# Mutating a minibinder against a Phenylobacterium metal-binding protein

Target, a metal-binding protein from Phenylobacterium: MKDLSRRDAIWALVIAGLAPARALAESPFTVYRTAGCQCCQAWVSQMESAGYRPRTVIVDDLADVRLRYKIPADLAACHTAVIHGYVVEGHVPAEDVKALLRQRPQAIGIAVPGMPAGAPGMEQADGSREAFITLLLLDGGRRRIFARH

Starting minibinder: DFRRFLRRFRRYLTEENYRRFRRRKRRYLRLILQSKNDDVDDELYPGYIAALIFEQLYRRFGNYDPDDFSDNDRDFRRFFRRFRRYYPYFRRFR

This is the structural model for those sequences.
């Protein structure tokens, strides 16, 4: 009887104090997209391969999501992701998401303008690719180049 | 007046102009990539984004009859409103 009580107390301490508390503090990785968007699904799969755990939310129209998260209309993409309070708009490479979360800048998030051929989720059958940039989205509509690809 | 501008702009959604804007896109991007300055250039960056917008507009609306613009063509007006800040760049396109 008392040996079982000690194991129960030890088990409760481990749950409350150490590993589960850190896991519960992680922000979700949410991806808003429309149904049937294959390039969106391909992008989500690449985030999974990079070790992220995105949760997909199907919406009829991304306009309300973009307004809610203050995403500039000229940078609107086919999907909008949110992780650790940052927006990740469009076909952003996983390495840029990693760099964003490492740097933790005071910003809305990052975005890839357009749908560049060869960006994550935009891979071409013939292997062709376009160069592209990832932008850092700052308060007040300001922007900087975050990464060059 | 905005409707009149949109009707004129739809006439610019041609294969010739699509090729012109794709060339501009490549030039702007090359210069941006060669620059090590991460501050957005006031001329290069808006030009690059305007070219990307033109590509999106052409892919989506390039097959529409430019003379068949009506009040029910709300998709075109709604889509273009997203890019109003780039109107000066499109106006200068000749």
């Amino acid at each position: 009887m008392k040996d079982l009580s000690r194991r129960d107390a030890i088990w409760a301490l481990v749950i409350a104090g150490l590993a589960p508390a850190r896991a519960l503090a992680e922000s979700p990785f949410t991806v808003y997209r429309t149904a049937g968007c294959q390039c969106c699904q391909a992008w989500v799969s690449q985030m999974e391969s990079a070790g992220y755990r995105p949760r997909t939310v199907i919406v009829d129209d991304l306009a309300d999501v973009r307004l809610r998260y203050k995403i500039p209309a000229d940078l609107a993409a086919c999907h909008t992701a949110v992780i650790h309070g940052y927006v990740v708009e469009g076909h952003v490479p996983a390495e840029d998401v990693k760099a964003l979360l490492r740097q933790r800048p005071q910003a809305i998030g990052i975005a890839v303008p357009g749908m560049p051929a060869g960006a994550p989720g935009m891979e071409q059958a013939d292997g062709s690719r376009e160069a592209f940039i990832t932008l850092l989205l700052l308060d007040g509509g300001r922007r900087r180049i975050f990464a060059r690809h | 007046d905005f409707r009149r501008f949109l009707r004129r702009f739809r006439r610019y959604l041609t294969e010739e102009n699509y090729r012109r804007f794709r060339r501009r896109k490549r030039r702007y991007l090359r210069l941006i990539l060669q620059s090590k300055n991460d501050d957005v250039d006031d001329e290069l960056y808006p030009g690059y984004i305007a070219a990307l917008i033109f590509e999106q507009l052409y892919r989506r609306f390039g097959n529409y009859d430019p003379d068949d613009f009506s009040d029910n063509d709300r998709d075109f007006r709604r889509f273009f409103r997203r890019f109003r800040r780039y109107y000066p760049y499109f106006r200068r396109f000749r």

All structures and binding effects here were predicted by computation, and none was measured experimentally.

## Design 1

Think of Leu29Glu, Asp38Phe and Leu52Met together as a large predicted downgrade from the starting design. The variant could not be placed reliably on the target. In the starting binder, Leu29 lay against target Ala131, Leu52 against Pro113, and loop residue Asp38 formed a salt bridge with Arg148. Putting a charge at a hydrophobic contact and removing that bridge were both plausible costs.

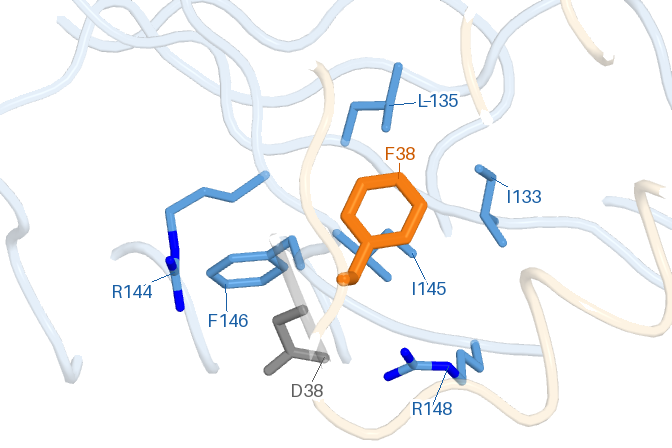
Asp38Phe overlaid on the earlier pose near target Ile145 and Arg148, with the old side chain gray, the new one orange and target residues blue. In every panel, a dashed line is a polar contact in that particular model; the text follows the consensus of the predictions, so the two can differ.

## Design 2

Leu33Val with Asp38Pro came out as affinity-reducing in the prediction. The binder's Leu33, in helix 2, had packed against target Arg148, which the shorter valine only grazed. Pro38 kept the backbone hydrogen bond to target Ile145 but lost the packing there and the salt bridge to Arg148. Both mutations thus loosened the hold on the same arginine.

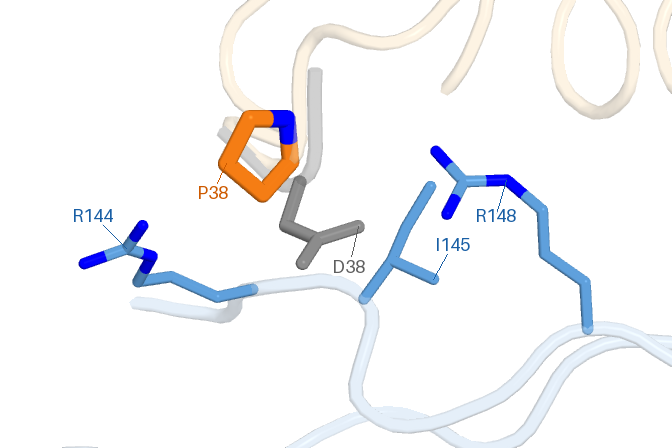
Asp38Pro with target Arg144, Ile145 and Arg148.

## Design 3

All told, the Leu33Thr, Tyr48Ile and Leu52Asn variant was predicted to bind far more weakly. No dependable pose emerged. The original side chains had rested on target Arg148, Ile133 and Pro113, respectively, and smaller or more polar replacements probably removed too much nonpolar surface at once.

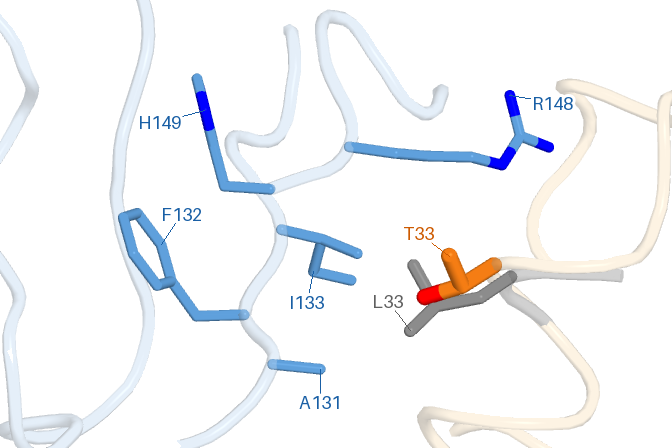
Leu33Thr near target Ala131, Ile133 and Arg148.

## Design 4

The thing to know about Leu6Tyr with Tyr45Met is that the pair strengthened the modelled interaction. In binder helix 3, Tyr45 had packed on target Leu135 and Arg143 and hydrogen-bonded to the arginine. Met45 gave up Arg143 and lay across Ile133, Leu135 and Ile145, a hydrophobic strand surface that should suit a flexible, nonpolar side chain. Binder position 6 had no persistent target contact either way, so methionine was the likelier contributor, though it was not tested alone. Both mutations were carried forward.

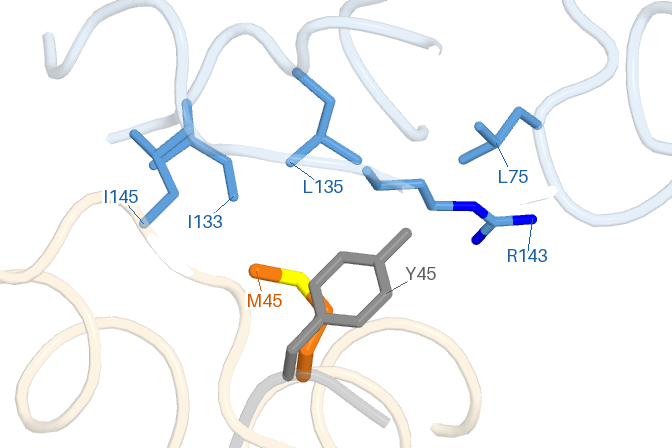
Tyr45Met among target Ile133, Leu135, Arg143 and Ile145.

## Design 5

Asp39Tyr with Phe83Leu amounted to a large predicted downgrade from the best design so far. Tyr39 traded the binder loop's salt bridge with target Arg144 for packing against Arg142 and Arg144. In helix 4, Leu83 lost the contact phenylalanine had made with target Asp74. The binder shifted, gaining backbone hydrogen bonds along the loop, but Met45 left target Ile133 and Tyr86 lost its hydrogen bond to Asp74.

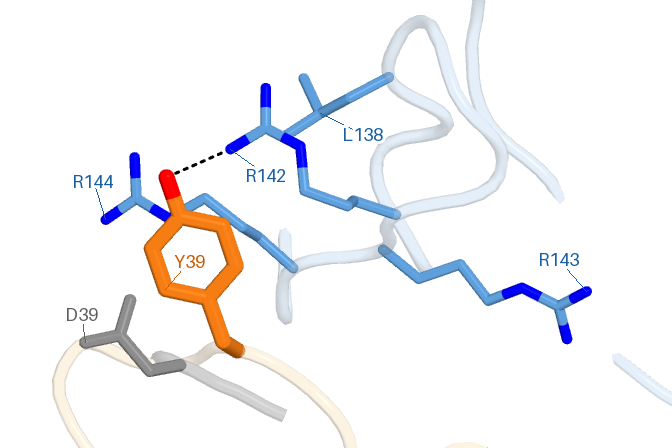
Asp39Tyr beside target Arg142, Arg143 and Arg144.

## Design 6

The prediction marked Leu33Glu, Asp39Gln and Met45Leu as jointly affinity-reducing. The binder's Glu33 still packed on target Arg148 and added a backbone hydrogen bond, but neutral Gln39 lost the salt bridge to Arg144. Leu45 touched target Leu135 and Arg143 while missing Ile133 and Ile145, suggesting that a branched side chain covered this patch less well than methionine.

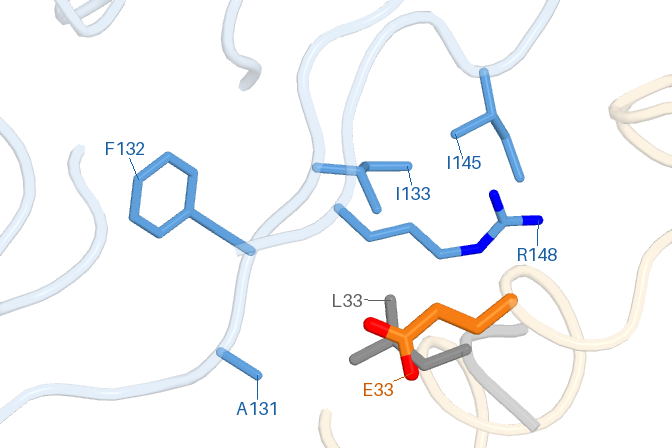
Leu33Glu near target Ile133, Ile145 and Arg148.

## Design 7

Taken together, Arg3Asp, Arg22Glu and Leu29Ile gave a binder expected to hold the target more strongly. In helix 2, Leu29 had packed on target Ala131 and Ile133; isoleucine kept both and added Phe132, perhaps because its branching fitted the strand better. Binder positions 3 and 22 made no lasting target contact before or after, although reducing positive charge may have helped opposite an arginine-rich surface. Their effects could not be separated, and all three mutations were kept.

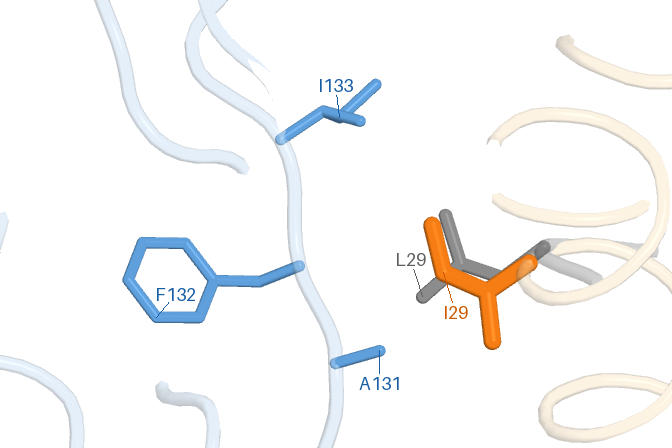
Leu29Ile against target Ala131, Phe132 and Ile133.

## Design 8

The main point about Asn37Asp with Leu52Phe is that it weakened the predicted interaction relative to design 7. The binder's Asp37 preserved the backbone hydrogen bond to target Arg148. Phe52 kept leucine's contacts with target loop residues Pro113 and Gly114 and extended to Pro116, while binder Val40 slipped off target Arg144. The ring may have been awkwardly bulky, but the contacts did not clearly explain the result.

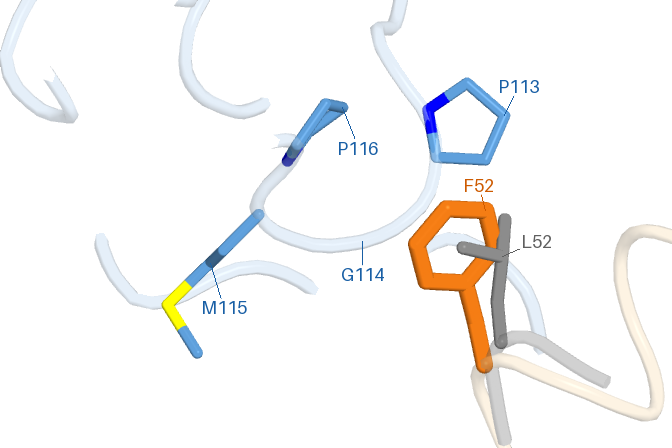
Leu52Phe beside target Pro113, Gly114, Met115 and Pro116.

## Design 9

Think of Lys25Gln, Arg26Gln and Tyr89Asp as a combined step down in predicted binding. Lys25, in binder helix 2, had formed a salt bridge with target Glu130, which glutamine merely brushed. Positions 26 and 89 stayed without steady target contacts. Binder Ile49 and Ile53 gained packing on target Asp74, but Met45 lost Ile145, and binder Glu22 now sat near Glu130, where repulsion could have compounded the missing bridge.

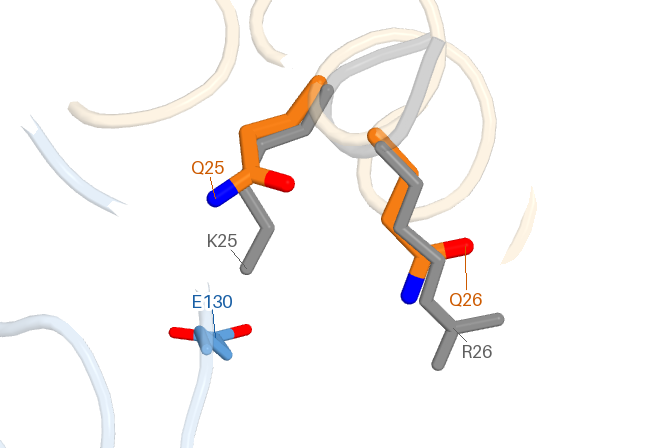
Lys25Gln and Arg26Gln with target Glu130.

## Design 10

Lys25Gln, Met45Ile and Leu52Phe together lowered the computed affinity. The binder again lost its salt bridge to target Glu130. Ile45 retained target Leu135 and Ile145 but not Ile133, while Phe52 touched Pro113 and Gly114 as leucine had. New packing appeared elsewhere, but binder Asp38 and Asp39 lost their bridges to target Arg148 and Arg144, and the backbone bond to Ile145 went too. The new packing apparently could not replace those polar anchors.

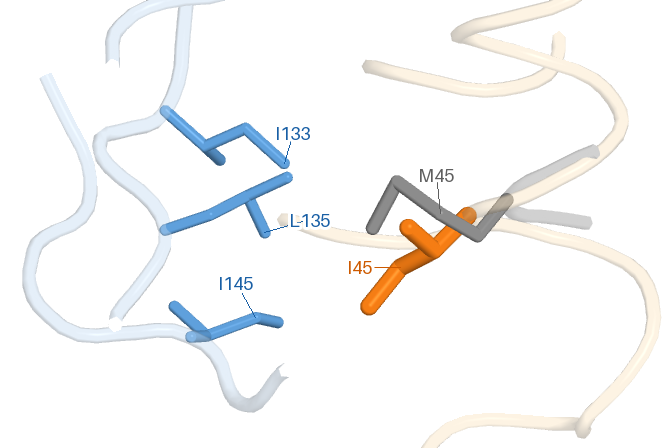
Met45Ile with target Ile133, Leu135 and Ile145.

## Design 11

On balance, the Arg85Ala and Tyr86Trp variant bound more weakly in the model. Alanine removed a positive charge in binder helix 4 that had sat close to target Arg143, seemingly a relief. Trp86, however, packed on target Asp74 without tyrosine's hydrogen bond, and losing that hydroxyl may have outweighed any benefit.

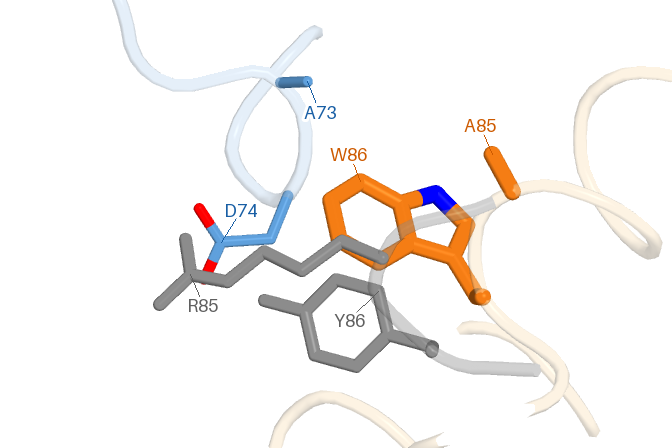
Tyr86Trp and Arg85Ala near target Ala73 and Asp74, with the old binder overlaid on the new pose.

## Design 12

What matters about Asp42Gly with Pro46Thr is that it greatly weakened the predicted interaction. Neither binder position had a steady target contact before or after. Asp42 lay in the loop leading into helix 3 and Pro46 early in that helix, so the replacements may have loosened the junction. Binder Val40 moved from target Arg143 and Arg144 to Ile145, and Ile29 lost target Ile133 as Ile32 picked it up.

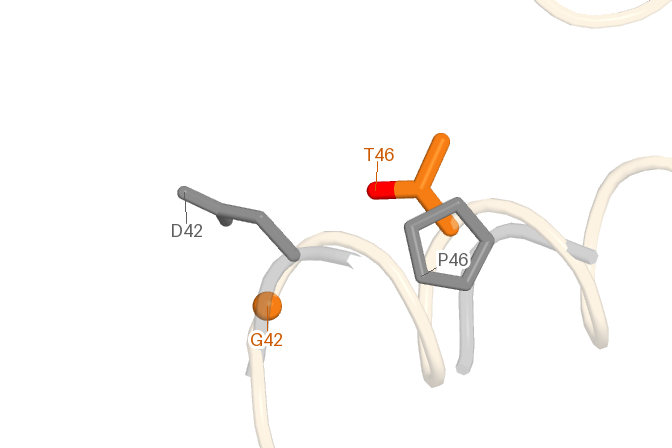
Asp42Gly and Pro46Thr, with no target residue close enough to be drawn.

## Design 13

Ile29Pro, Ile49Thr and Arg59Asp added up to a severe predicted downgrade. The model found no convincing placement. Binder Ile49 and Arg59 had only skimmed the target, whereas Ile29 had packed along target Ala131, Phe132 and Ile133. Proline, lacking a backbone NH, could have disrupted both helix 2 and that packing, making it the leading suspect.

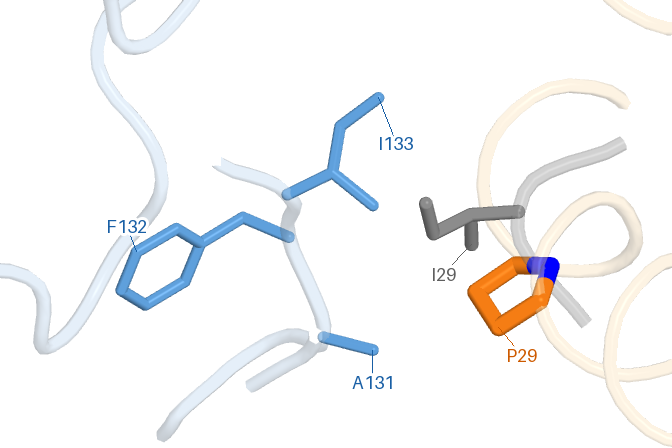
Ile29Pro overlaid on the earlier pose, with target Ala131, Phe132 and Ile133.

## Design 14

Ile32Val with Arg85Lys registered as strongly affinity-reducing in the calculation. Binder Ile32 had only lightly touched target Ile133, Ile145 and Arg148; valine packed on both isoleucines and made a backbone hydrogen bond to the arginine. Lys85 no longer sat near target Arg143. These looked like gains, but binder Ile29 lost target Phe132 and Ile133, and Val40 lost Arg144. The smaller valine may have reseated helix 2, though the contacts hardly explained so large a drop.

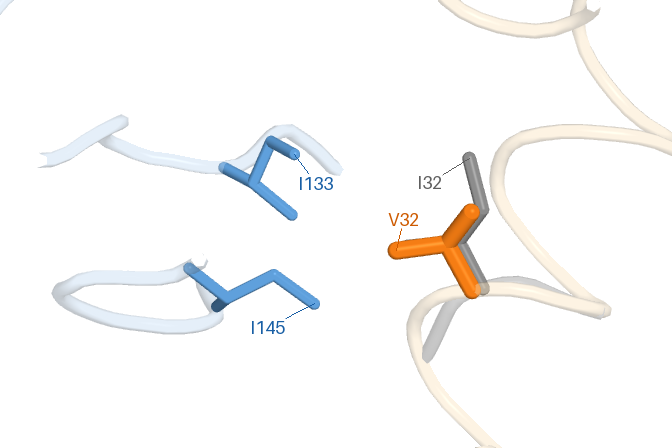
Ile32Val with target Ile133 and Ile145.

## Design 15

Overall, the Arg26Gln and Asp42Gly variant was expected to bind much more weakly. It yielded no trustworthy pose, although neither original residue had steadily touched the target. As in design 12, glycine may have made the binder loop too flexible.

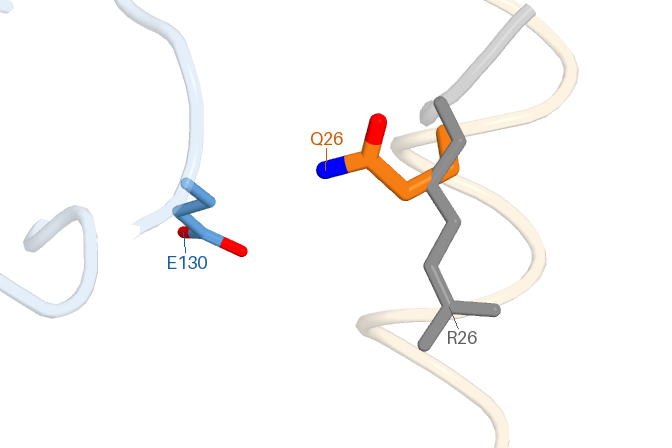
Arg26Gln overlaid on the earlier pose, with target Glu130.

## Design 16

The thing to note about Lys25Gln with Asp42Gly is that it sharply weakened modelled binding. The binder lost its salt bridge to target Glu130, despite a new backbone hydrogen bond between its Val40 and target Arg143. Gly42 again had no steady contact. Lys25Gln and Arg26Gln had appeared together in design 9 with a milder penalty, pointing to Asp42Gly as the shared problem, although it was never tested alone.

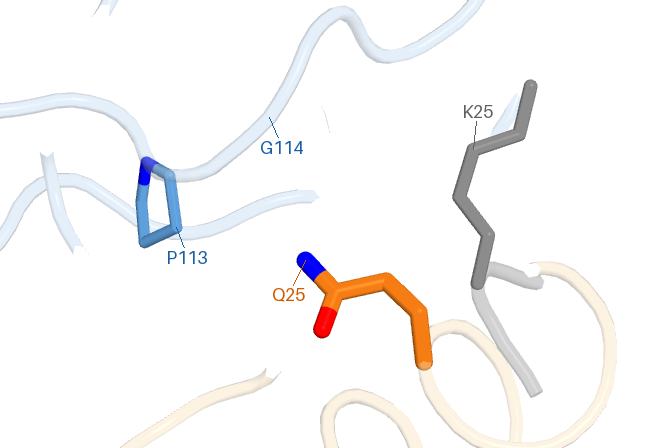
Lys25Gln with target Pro113 and Gly114, the old binder overlaid on the new pose.

## What the target wants from a binder

Design 7 was the best overall, carrying Arg3Asp, Leu6Tyr, Arg22Glu, Leu29Ile and Tyr45Met. Its interface was modelled with confidence, and its predicted binding was far better than the starting design's.

Final sequence: DFDRFYRRFRRYLTEENYRRFERRKRRYIRLILQSKNDDVDDELMPGYIAALIFEQLYRRFGNYDPDDFSDNDRDFRRFFRRFRRYYPYFRRFR

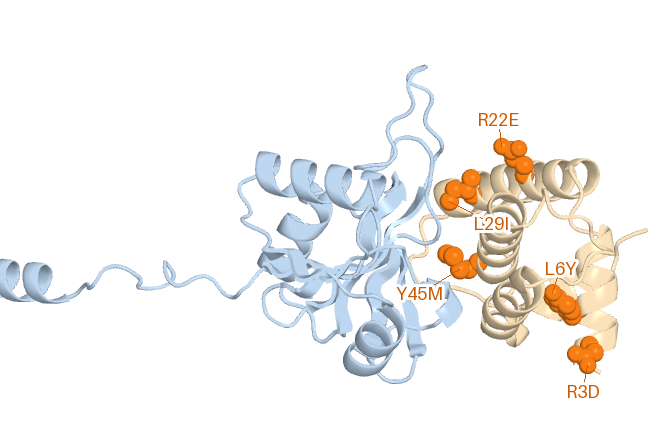
The final complex, with the target pale blue, the binder pale orange and side chains that differ from the start as orange spheres.

The predictions favored nonpolar side chains over the target's strands: binder Ile29 along Ala131 to Ile133, Met45 across Ile133, Leu135 and Ile145, and Tyr48 on Ile133. Leucines suited binder position 33, against target Arg148, and position 52, against Pro113 and Gly114.

Around that core, they favored complementary charges: binder Lys25 opposite target Glu130, Asp38 opposite Arg148, and Asp39 opposite Arg144. The binder loop also supplied backbone hydrogen bonds from positions 35, 37 and 38, and packing from Val40. At target Asp74, the preferred partners were binder Phe83 and Tyr86, with its hydrogen-bonding hydroxyl.

The predictions disfavored designs that broke those salt bridges, put charge or proline at binder position 29, shortened Ile32, enlarged Leu52 or placed glycine at 42. Because mutations always came in groups, each preference remains an inference, and extra contacts alone did not ensure better predicted binding.